# Nanobody design against a DUF1918 domain-containing protein from Agromyces

The nanobody covered a surface made mainly of β-strands on the target, a DUF1918 domain-containing protein from Agromyces, where aromatic side chains lay among polar groups and exposed backbone. All structures and outcomes here came from a predictive model rather than from experiment, and real binding may differ.

Target sequence: MEVIELRQTRELAAGDTLVNVHGRRFEVTKLVRVGRGIRVHYLTPEGDPGFFTAAPDAMSRVAAPIVVGSHAA

Starting nanobody (VHH): QVQLQESGGGLVQPGGSLRLSCIASGRTSIISEYGWFRQVPGKERTFVSGIFWATGDTYYVNSVKGRFTISRDRAKNTVYLQMNSLKPEDTAVYYCAASDLANYETYWGQGTQVTVSS

This is the structural model for those sequences.
Amino acid sequence: MEVIELRQTRELAAGDTLVNVHGRRFEVTKLVRVGRGIRVHYLTPEGDPGFFTAAPDAMSRVAAPIVVGSHAA
Amino acid sequence: QVQLQESGGGLVQPGGSLRLSCIASGRTSIISEYGWFRQVPGKERTFVSGIFWATGDTYYVNSVKGRFTISRDRAKNTVYLQMNSLKPEDTAVYYCAASDLANYETYWGQGTQVTVSS
């Protein structure tokens, strides 16, 4: 079971899973600093490339596993 | 849905200039950022330049700074890449991309070939 957490873009890493508002999951593959922002590269579930550029402190929606010992609601 | 139509590629000598265009149509109000990528055979697409649609803020990779300029025409829903001082290493297929940040969706054009050869 996973939860959606908000994580600053600067805290993303390759292998993280982004989740959009419709529940679709995208794998982060690369992060590159570009001027005043961070360009995030990702793959769709179909394997297609994608990207966005965001400020380092902008919040991204990330799927994260529930910590061991947590109750499912 | 967003559709992108690219144009302006071609053959040019070193030191020459080209202007690429990317006309966006469809549900373009969802797009937060446009970008240009390029790809040489056998390699992945690499980022070249981007522009935030709302603010007009721009970004470039170091290898093109001072030579390439990304811009927009809001009335025509068009993004441009002015490429000056072209070098043989700029030879690639150039792709326009449109990013929907809210949905983590990216739309791609068909690509246009740029060849810089003496």

Residues are numbered sequentially along each chain, without an antibody numbering scheme. At the start, the binder's CDR3 reached the target's Leu18 to Asn20, Phe26, Tyr42 and Gly50 to Phe52, while CDR1 and CDR2 met the area around Thr53. Each mutant was built on and compared with the parent, meaning the best design up to that point.

## 1. F52Q+N103I

The F52Q+N103I variant of the binder was predicted to gain affinity. In CDR2, Phe52 had rested against the target's Thr53, and glutamine instead hydrogen-bonded to that residue's backbone. In CDR3, Ile103 kept the backbone hydrogen bond to the target's Asn20 and added packing against it. Either edit could have helped, and both were carried forward.

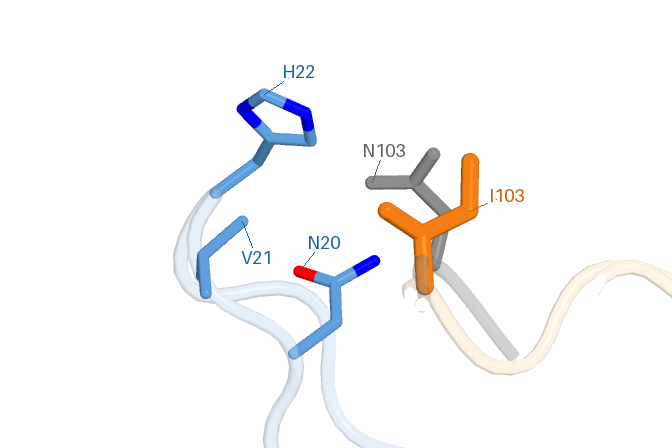
N103I near the target's Asn20, Val21 and His22, with the old side chain gray, the new one orange and target residues blue. Each close-up shows one of several predicted models, with close polar atoms joined by dashes; the description keeps to bonds found in a majority of the models.

## 2. E33H+E105L

E33H+E105L appeared strongly detrimental to predicted binding, and the mutant could not be placed reliably. In the parent, CDR1's Glu33 had lain against the target's Phe51 and hydrogen-bonded to the side chain and backbone of Thr53. CDR3's Glu105 had formed a salt bridge with the target's Arg24. Losing either carboxylate may have been costly. Neither edit was kept.

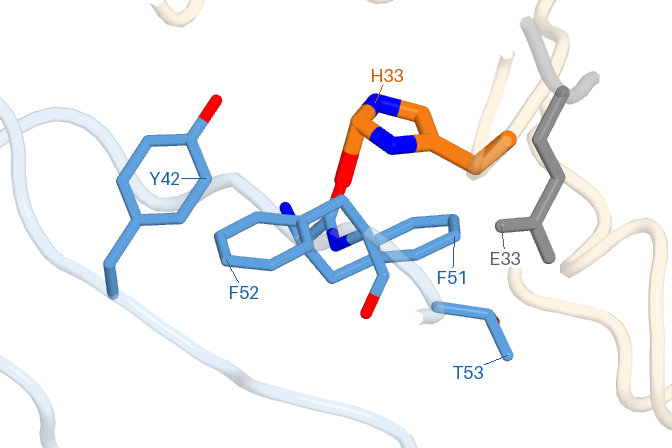
E33H with the target's Tyr42, Phe51, Phe52 and Thr53.

## 3. Y59H+L101I+I103N

The binder bearing Y59H+L101I+I103N outperformed the parent in the model. In CDR2, His59 stayed against the target's Val34 but lacked tyrosine's contact with Thr53. In CDR3, Ile101 met the target's Phe52 as leucine had, and the restored Asn103 kept only the backbone bond to Asn20. The binder's Gln52 also lost its hydrogen bond, so the contacts did not explain the gain. This mutant became the parent.

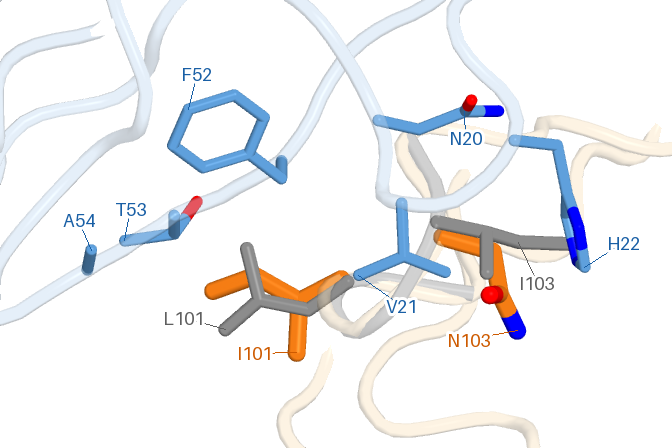
I103N and L101I with the target's Asn20 to His22 and Phe52 to Ala54.

## 4. S99T+I101T

The S99T+I101T variant was expected to lose affinity. CDR3's Thr99 preserved serine's hydrogen bond to the backbone of the target's Phe51 and also touched Phe52, while the binder's His59 gained a bond to Thr53. Thr101 still met the target's Phe52, but a polar side chain may have suited that ring less than isoleucine did. The parent was retained.

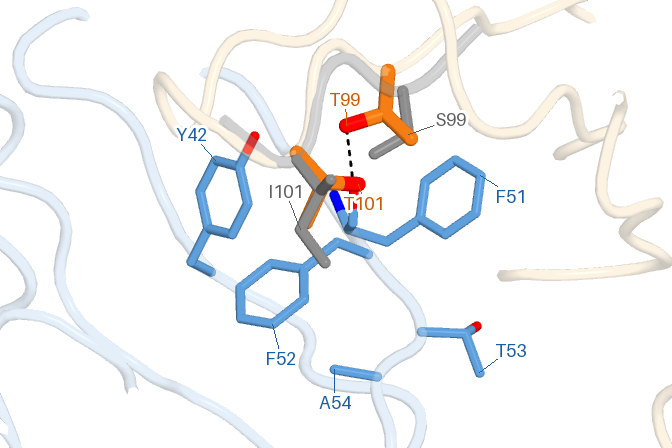
S99T and I101T beside the target's Tyr42 and Phe51 to Ala54.

## 5. Y104P+T106I

Y104P+T106I looked severely detrimental to modelled binding and gave no dependable complex. CDR3's Tyr104 had nestled among the target's Leu18, Val19, Asn20, Phe26 and Phe52, with hydrogen bonds to Tyr42 and the Arg61 backbone. The binder's Thr106 had bonded to Tyr42 and the Phe51 backbone. Proline lacks an aromatic ring and a backbone NH, and isoleucine lacks a hydroxyl, so either could have disrupted this network. Both were dropped.

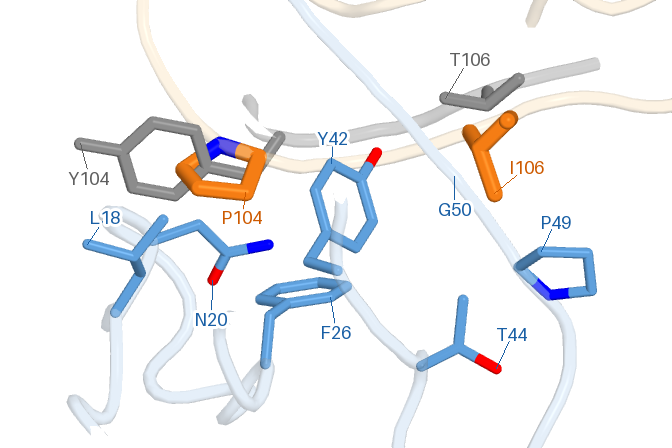
Y104P and T106I among the target's Leu18, Asn20, Phe26, Tyr42 and Gly50.

## 6. Q52T+H59F+E105L

The binder bearing Q52T+H59F+E105L was predicted to fall far short of the parent. Its Gln52 had only grazed the target's Thr53, and threonine made no consistent contact. Phe59 still lay against the target's Val34, and Leu105 kept the backbone bond to Tyr42. The binder's Tyr104 lost its bond to the Arg61 backbone, which may have mattered, but these modest changes explained the large drop poorly. The edits were discarded.

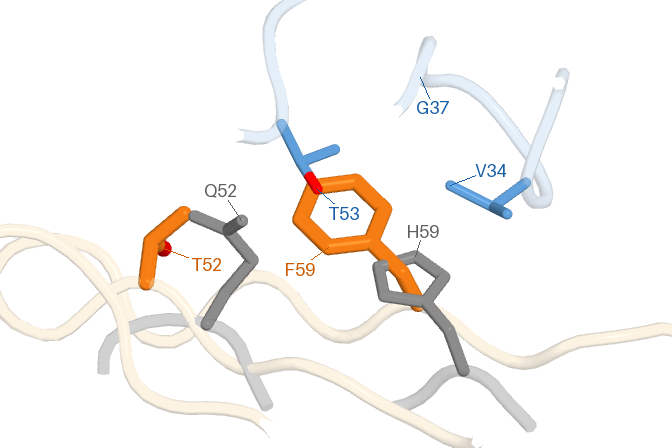
H59F and Q52T near the target's Val34, Gly37 and Thr53.

## 7. E33L+I101V+Y104F

The E33L+I101V+Y104F variant lost much of its predicted affinity, and its placement was uncertain. Leucine could not reproduce Glu33's hydrogen bonds to the target's Thr53, and valine shortened the side chain facing the target's Phe52. Phe104 kept a ring but lacked the hydroxyl that had reached the Arg61 backbone. The polar losses were plausible causes, though not separable. The parent stood.

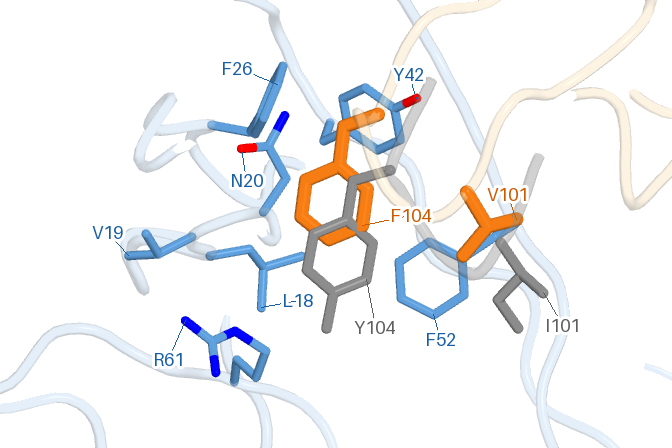
Y104F and I101V with the target's Leu18 to Asn20, Phe26, Tyr42, Phe52 and Arg61.

## 8. A97L+Y104L

A97L+Y104L appeared very harmful to computed binding. In CDR3, Leu97 pressed against the target's Phe51, which alanine had only brushed. Leu104 stayed in the tyrosine's site but lost contact with the target's Val19 and the bonds to Tyr42 and Arg61. The binder's Gln52 and Asn103 gained hydrogen bonds, while Ser99 lost its packing and Trp108 its bond to the target's Pro49. Greasy contact apparently could not make up for the losses, and neither edit was kept.

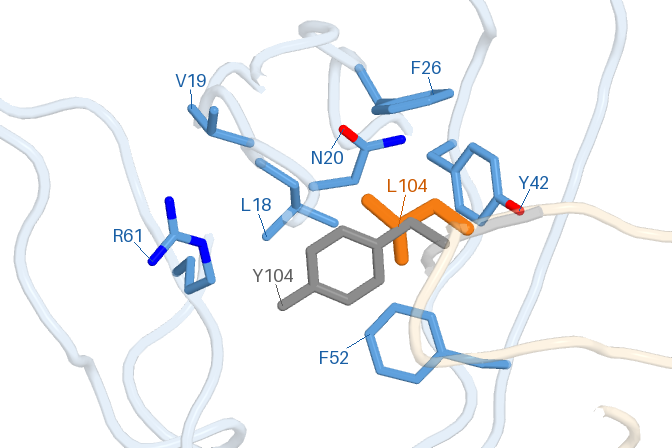
Y104L among the target's Leu18, Val19, Asn20, Phe26, Tyr42, Phe52 and Arg61.

## 9. G35R+Y104P

The binder bearing G35R+Y104P greatly underperformed the parent in the prediction, with no trustworthy binding mode. CDR1's Gly35 had sat at the edge of the target's Phe51, where arginine may have been too bulky. Proline again removed the ring and hydroxyl of the binder's Tyr104, which alone might have accounted for the result. The parent was unchanged.

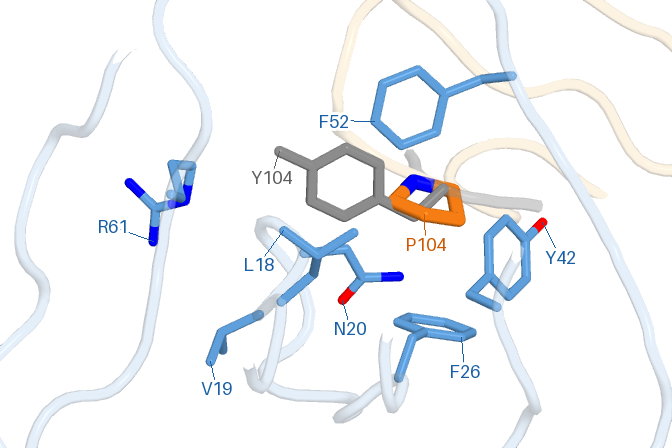
Y104P with the target's Leu18 to Asn20, Phe26, Tyr42, Phe52 and Arg61.

## 10. N103I+Y104W

The N103I+Y104W variant was predicted to lose affinity. Ile103 kept the backbone bond to the target's Asn20 and touched His22. Trp104 reached the target's Ser60 and Arg61 but gave up Phe26 and the hydrogen bond to Arg61, and the binder's Glu105 lost its bond to Tyr42. The larger ring seemed to fit differently, at the cost of polar contacts. Neither edit went forward.

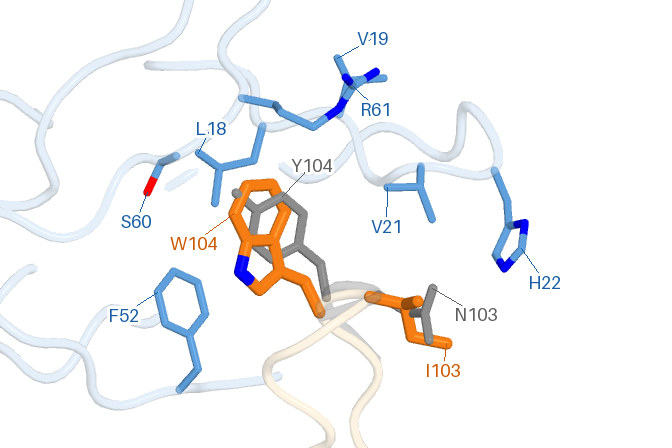
Y104W and N103I near the target's Leu18, Val19, His22, Phe52, Ser60 and Arg61.

## 11. H59Y+S99A

H59Y+S99A appeared detrimental to predicted binding. Tyr59 restored contact with the target's Thr53 alongside Val34, and the binder's Gln52 regained its bond to the Thr53 backbone. Ala99 still touched the target's Phe51 but had no hydroxyl to bond with its backbone. That loss may have outweighed the gains, or tyrosine may itself have been less suitable. The parent was retained.

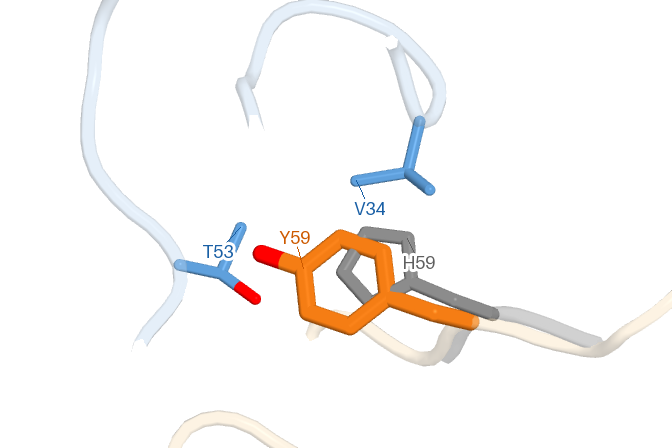
H59Y beside the target's Val34 and Thr53.

## 12. G35E+S99N

The binder bearing G35E+S99N was computed to be much weaker than the parent and could not be positioned with confidence. Its Gly35 had skimmed the target's Phe51, and Ser99 had bonded to that residue's backbone. Both replacements were larger, and glutamate brought a charge toward the aromatic ring, so crowding or charge burial was plausible. Both were dropped.

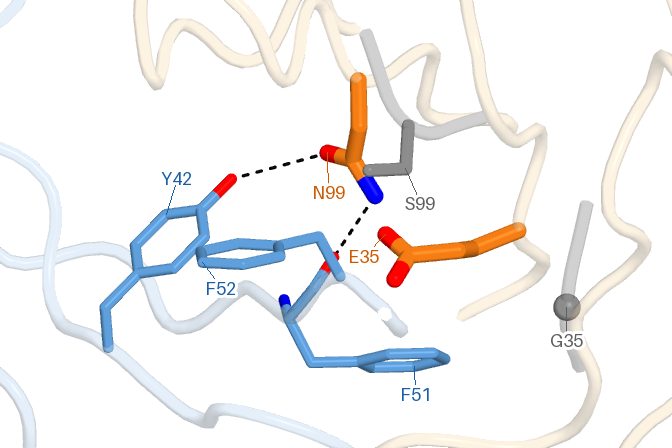
S99N and G35E near the target's Tyr42, Phe51 and Phe52.

## 13. H59Q+N103S

The H59Q+N103S variant gained affinity in the model. Gln59 kept histidine's contact with the target's Val34 and added hydrogen bonds to Arg39 and Thr53, which suited a flexible amide able to both accept and donate. Ser103 preserved the backbone bond to Asn20. The binder's Phe47, Tyr104 and Glu105 gained packing against the target's His41, Tyr42 and Phe26 respectively, while Glu105 and Thr106 lost their bonds to Tyr42. Gln59 offered the likelier explanation, though it was not tested alone. This mutant became the parent.

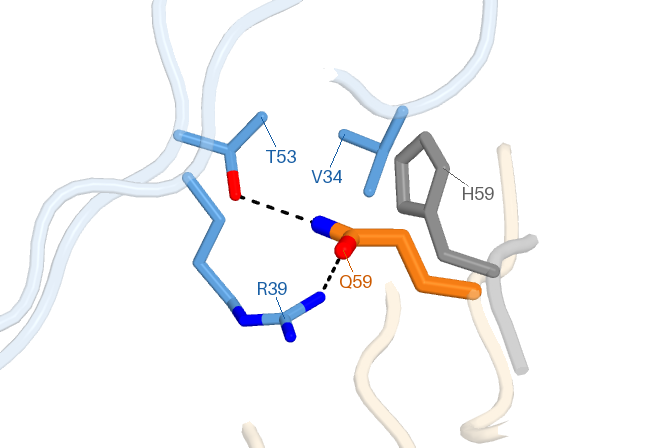
H59Q with the target's Val34, Arg39 and Thr53.

## 14. Y104F+T106F

Y104F+T106F looked highly detrimental to predicted binding and left the complex poorly defined. The edits removed the hydroxyls through which the binder's Tyr104 and Thr106 had bonded to the backbone of the target's Arg61 and Phe51. Phe106 also put a large ring where threonine had fitted against the target's Gly50, possibly crowding it. Neither was kept.

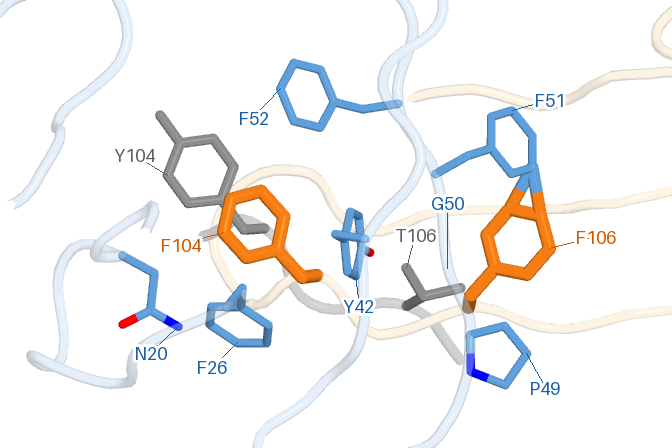
Y104F and T106F among the target's Asn20, Phe26, Tyr42 and Pro49 to Phe52.

## 15. E33L+S99V+T106M

The binder bearing E33L+S99V+T106M was expected to underperform the parent by a wide margin. Leu33 and Val99 still touched the target's Phe51, and Met106 lay against Thr44 and Gly50. However, the hydrogen bonds from these positions to the target's Phe51 and Thr53 disappeared, as did the bond from the binder's Trp108 to Pro49. This suggested that the strand needed polar partners as well as cover for its rings. The parent stood.

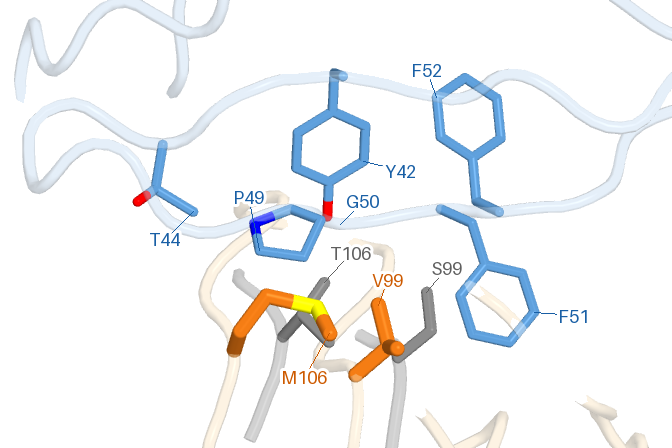
T106M and S99V with the target's Tyr42, Thr44 and Pro49 to Phe52.

## 16. A54S+Q59Y+S103D

The A54S+Q59Y+S103D variant was predicted to lose affinity. CDR2 position 54 made no lasting contact before or after, and Asp103 kept the backbone bond to the target's Asn20. Tyr59 lay against Val34 and Thr53 but lacked glutamine's hydrogen bonds to Arg39 and Thr53. The packing gained with H59Q+N103S also vanished, although the binder's Gln52 and Glu105 regained hydrogen bonds. Losing the amide at position 59 was a plausible cause, and the edits were discarded.

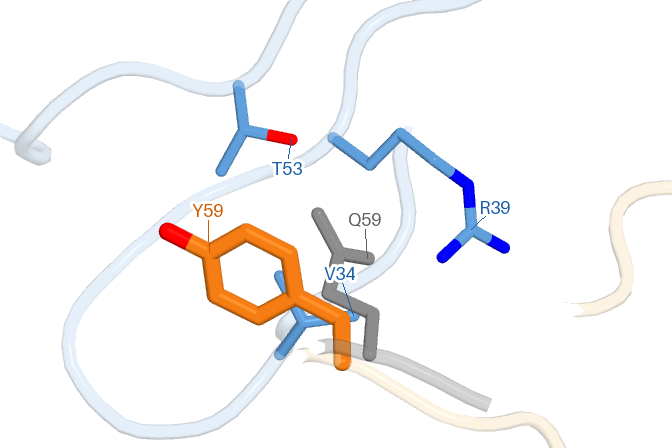
Q59Y beside the target's Val34, Arg39 and Thr53.

## 17. Q59K+E105D+T106L

Q59K+E105D+T106L appeared severely detrimental to modelled binding, with no reliable placement. Lysine brought a positive charge to a position that had bonded to the target's Arg39. The binder's Glu105 had hydrogen-bonded to Asn20 and paired with Arg24, which the shorter aspartate may have struggled to reach. Leu106 lacked threonine's hydroxyl for the target's Phe51 backbone. None was carried forward.

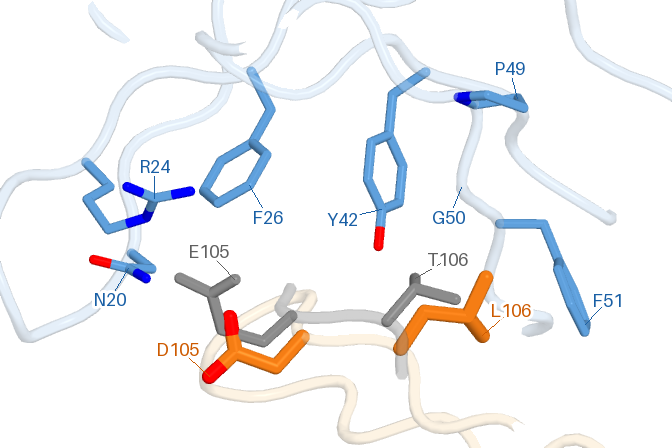
T106L and E105D near the target's Asn20, Arg24, Phe26, Tyr42 and Pro49 to Phe51.

## 18. G35T+Y104I+T106V

The binder bearing G35T+Y104I+T106V fell far below the parent in predicted affinity, and its position was unresolved. Thr35 added bulk near the target's Phe51, and Ile104 removed the ring and hydroxyl that had spanned the site from Phe26 to Arg61. Val106 matched threonine's shape but could not replace its bond to the Phe51 backbone. Any of these could have contributed, and the parent was retained.

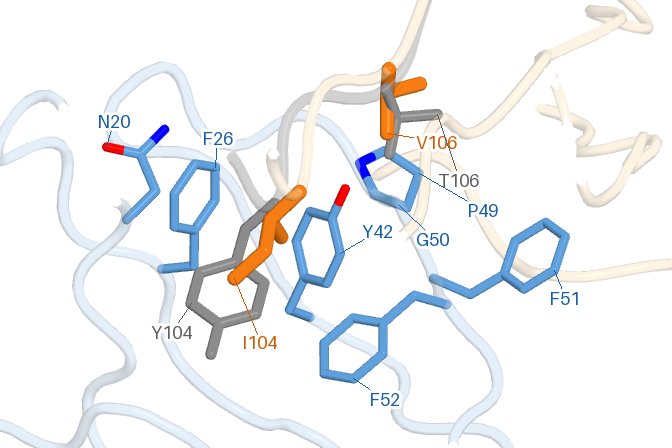
Y104I and T106V with the target's Asn20, Phe26, Tyr42 and Pro49 to Phe52.

## 19. Y34L+Y104G

The Y34L+Y104G variant suffered a large loss of computed affinity and yielded no credible complex. CDR1's Tyr34 had made only glancing contact with the target's Phe51, though it may have supported the nanobody's fold. Gly104 removed the whole side chain that had sat among the target's Leu18, Phe26, Tyr42 and Phe52, the more evident cause. Neither edit was kept.

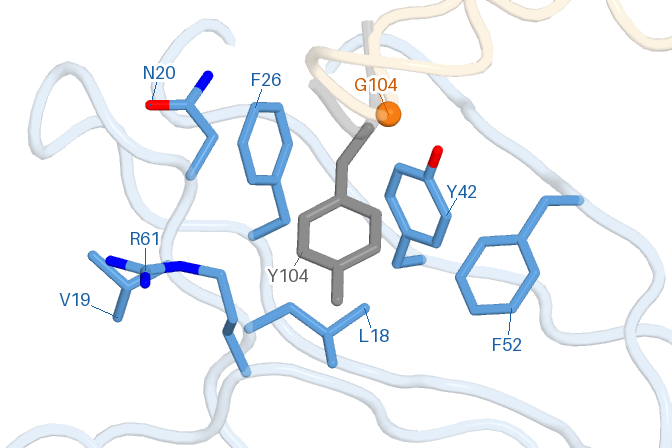
Y104G, laid onto the parent's pose, with the target's Leu18 to Asn20, Phe26, Tyr42, Phe52 and Arg61.

## The best design and what the target favored

The best design came from mutant 13 and differed from the start by F52Q+Y59Q+L101I+N103S. It was predicted to bind far better than the starting nanobody, with a confidently modelled interface.

Final sequence: QVQLQESGGGLVQPGGSLRLSCIASGRTSIISEYGWFRQVPGKERTFVSGIQWATGDTQYVNSVKGRFTISRDRAKNTVYLQMNSLKPEDTAVYYCAASDIASYETYWGQGTQVTVSS

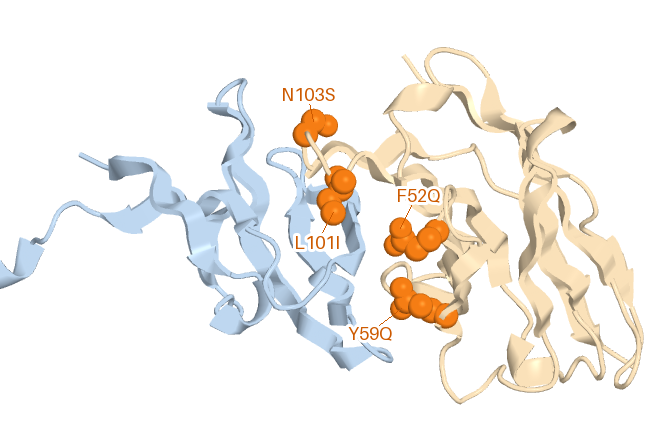
The final complex, with the target pale blue, the binder pale orange and side chains that differ from the start as orange spheres.

The predictions favored tyrosine at binder position 104, with its ring among the target's Leu18 to Asn20, Phe26, Tyr42 and Phe52 and its hydroxyl at the Arg61 backbone. They also favored polar partners along the target's Phe51 to Thr53 strand, namely Glu33 for Thr53 and the small hydroxyl residues Ser99 and Thr106 for the Phe51 backbone. Glutamine suited binder position 59, linking the target's Arg39 and Thr53, and Glu105 complemented Arg24.

Hydrophobic cover came from the binder's Ile101 against the target's Phe52, and from the framework's Phe37, Phe47 and Trp108 around His41, Phe51 and Pro49. Binder position 103 bonded through its backbone and seemed more tolerant of change.

Because edits always came in combination, these preferences remained inferences. The predictions argued against replacing the binder's Tyr104, enlarging Gly35, or trading the hydrogen-bonding side chains at 33, 99 and 106 for purely hydrophobic ones.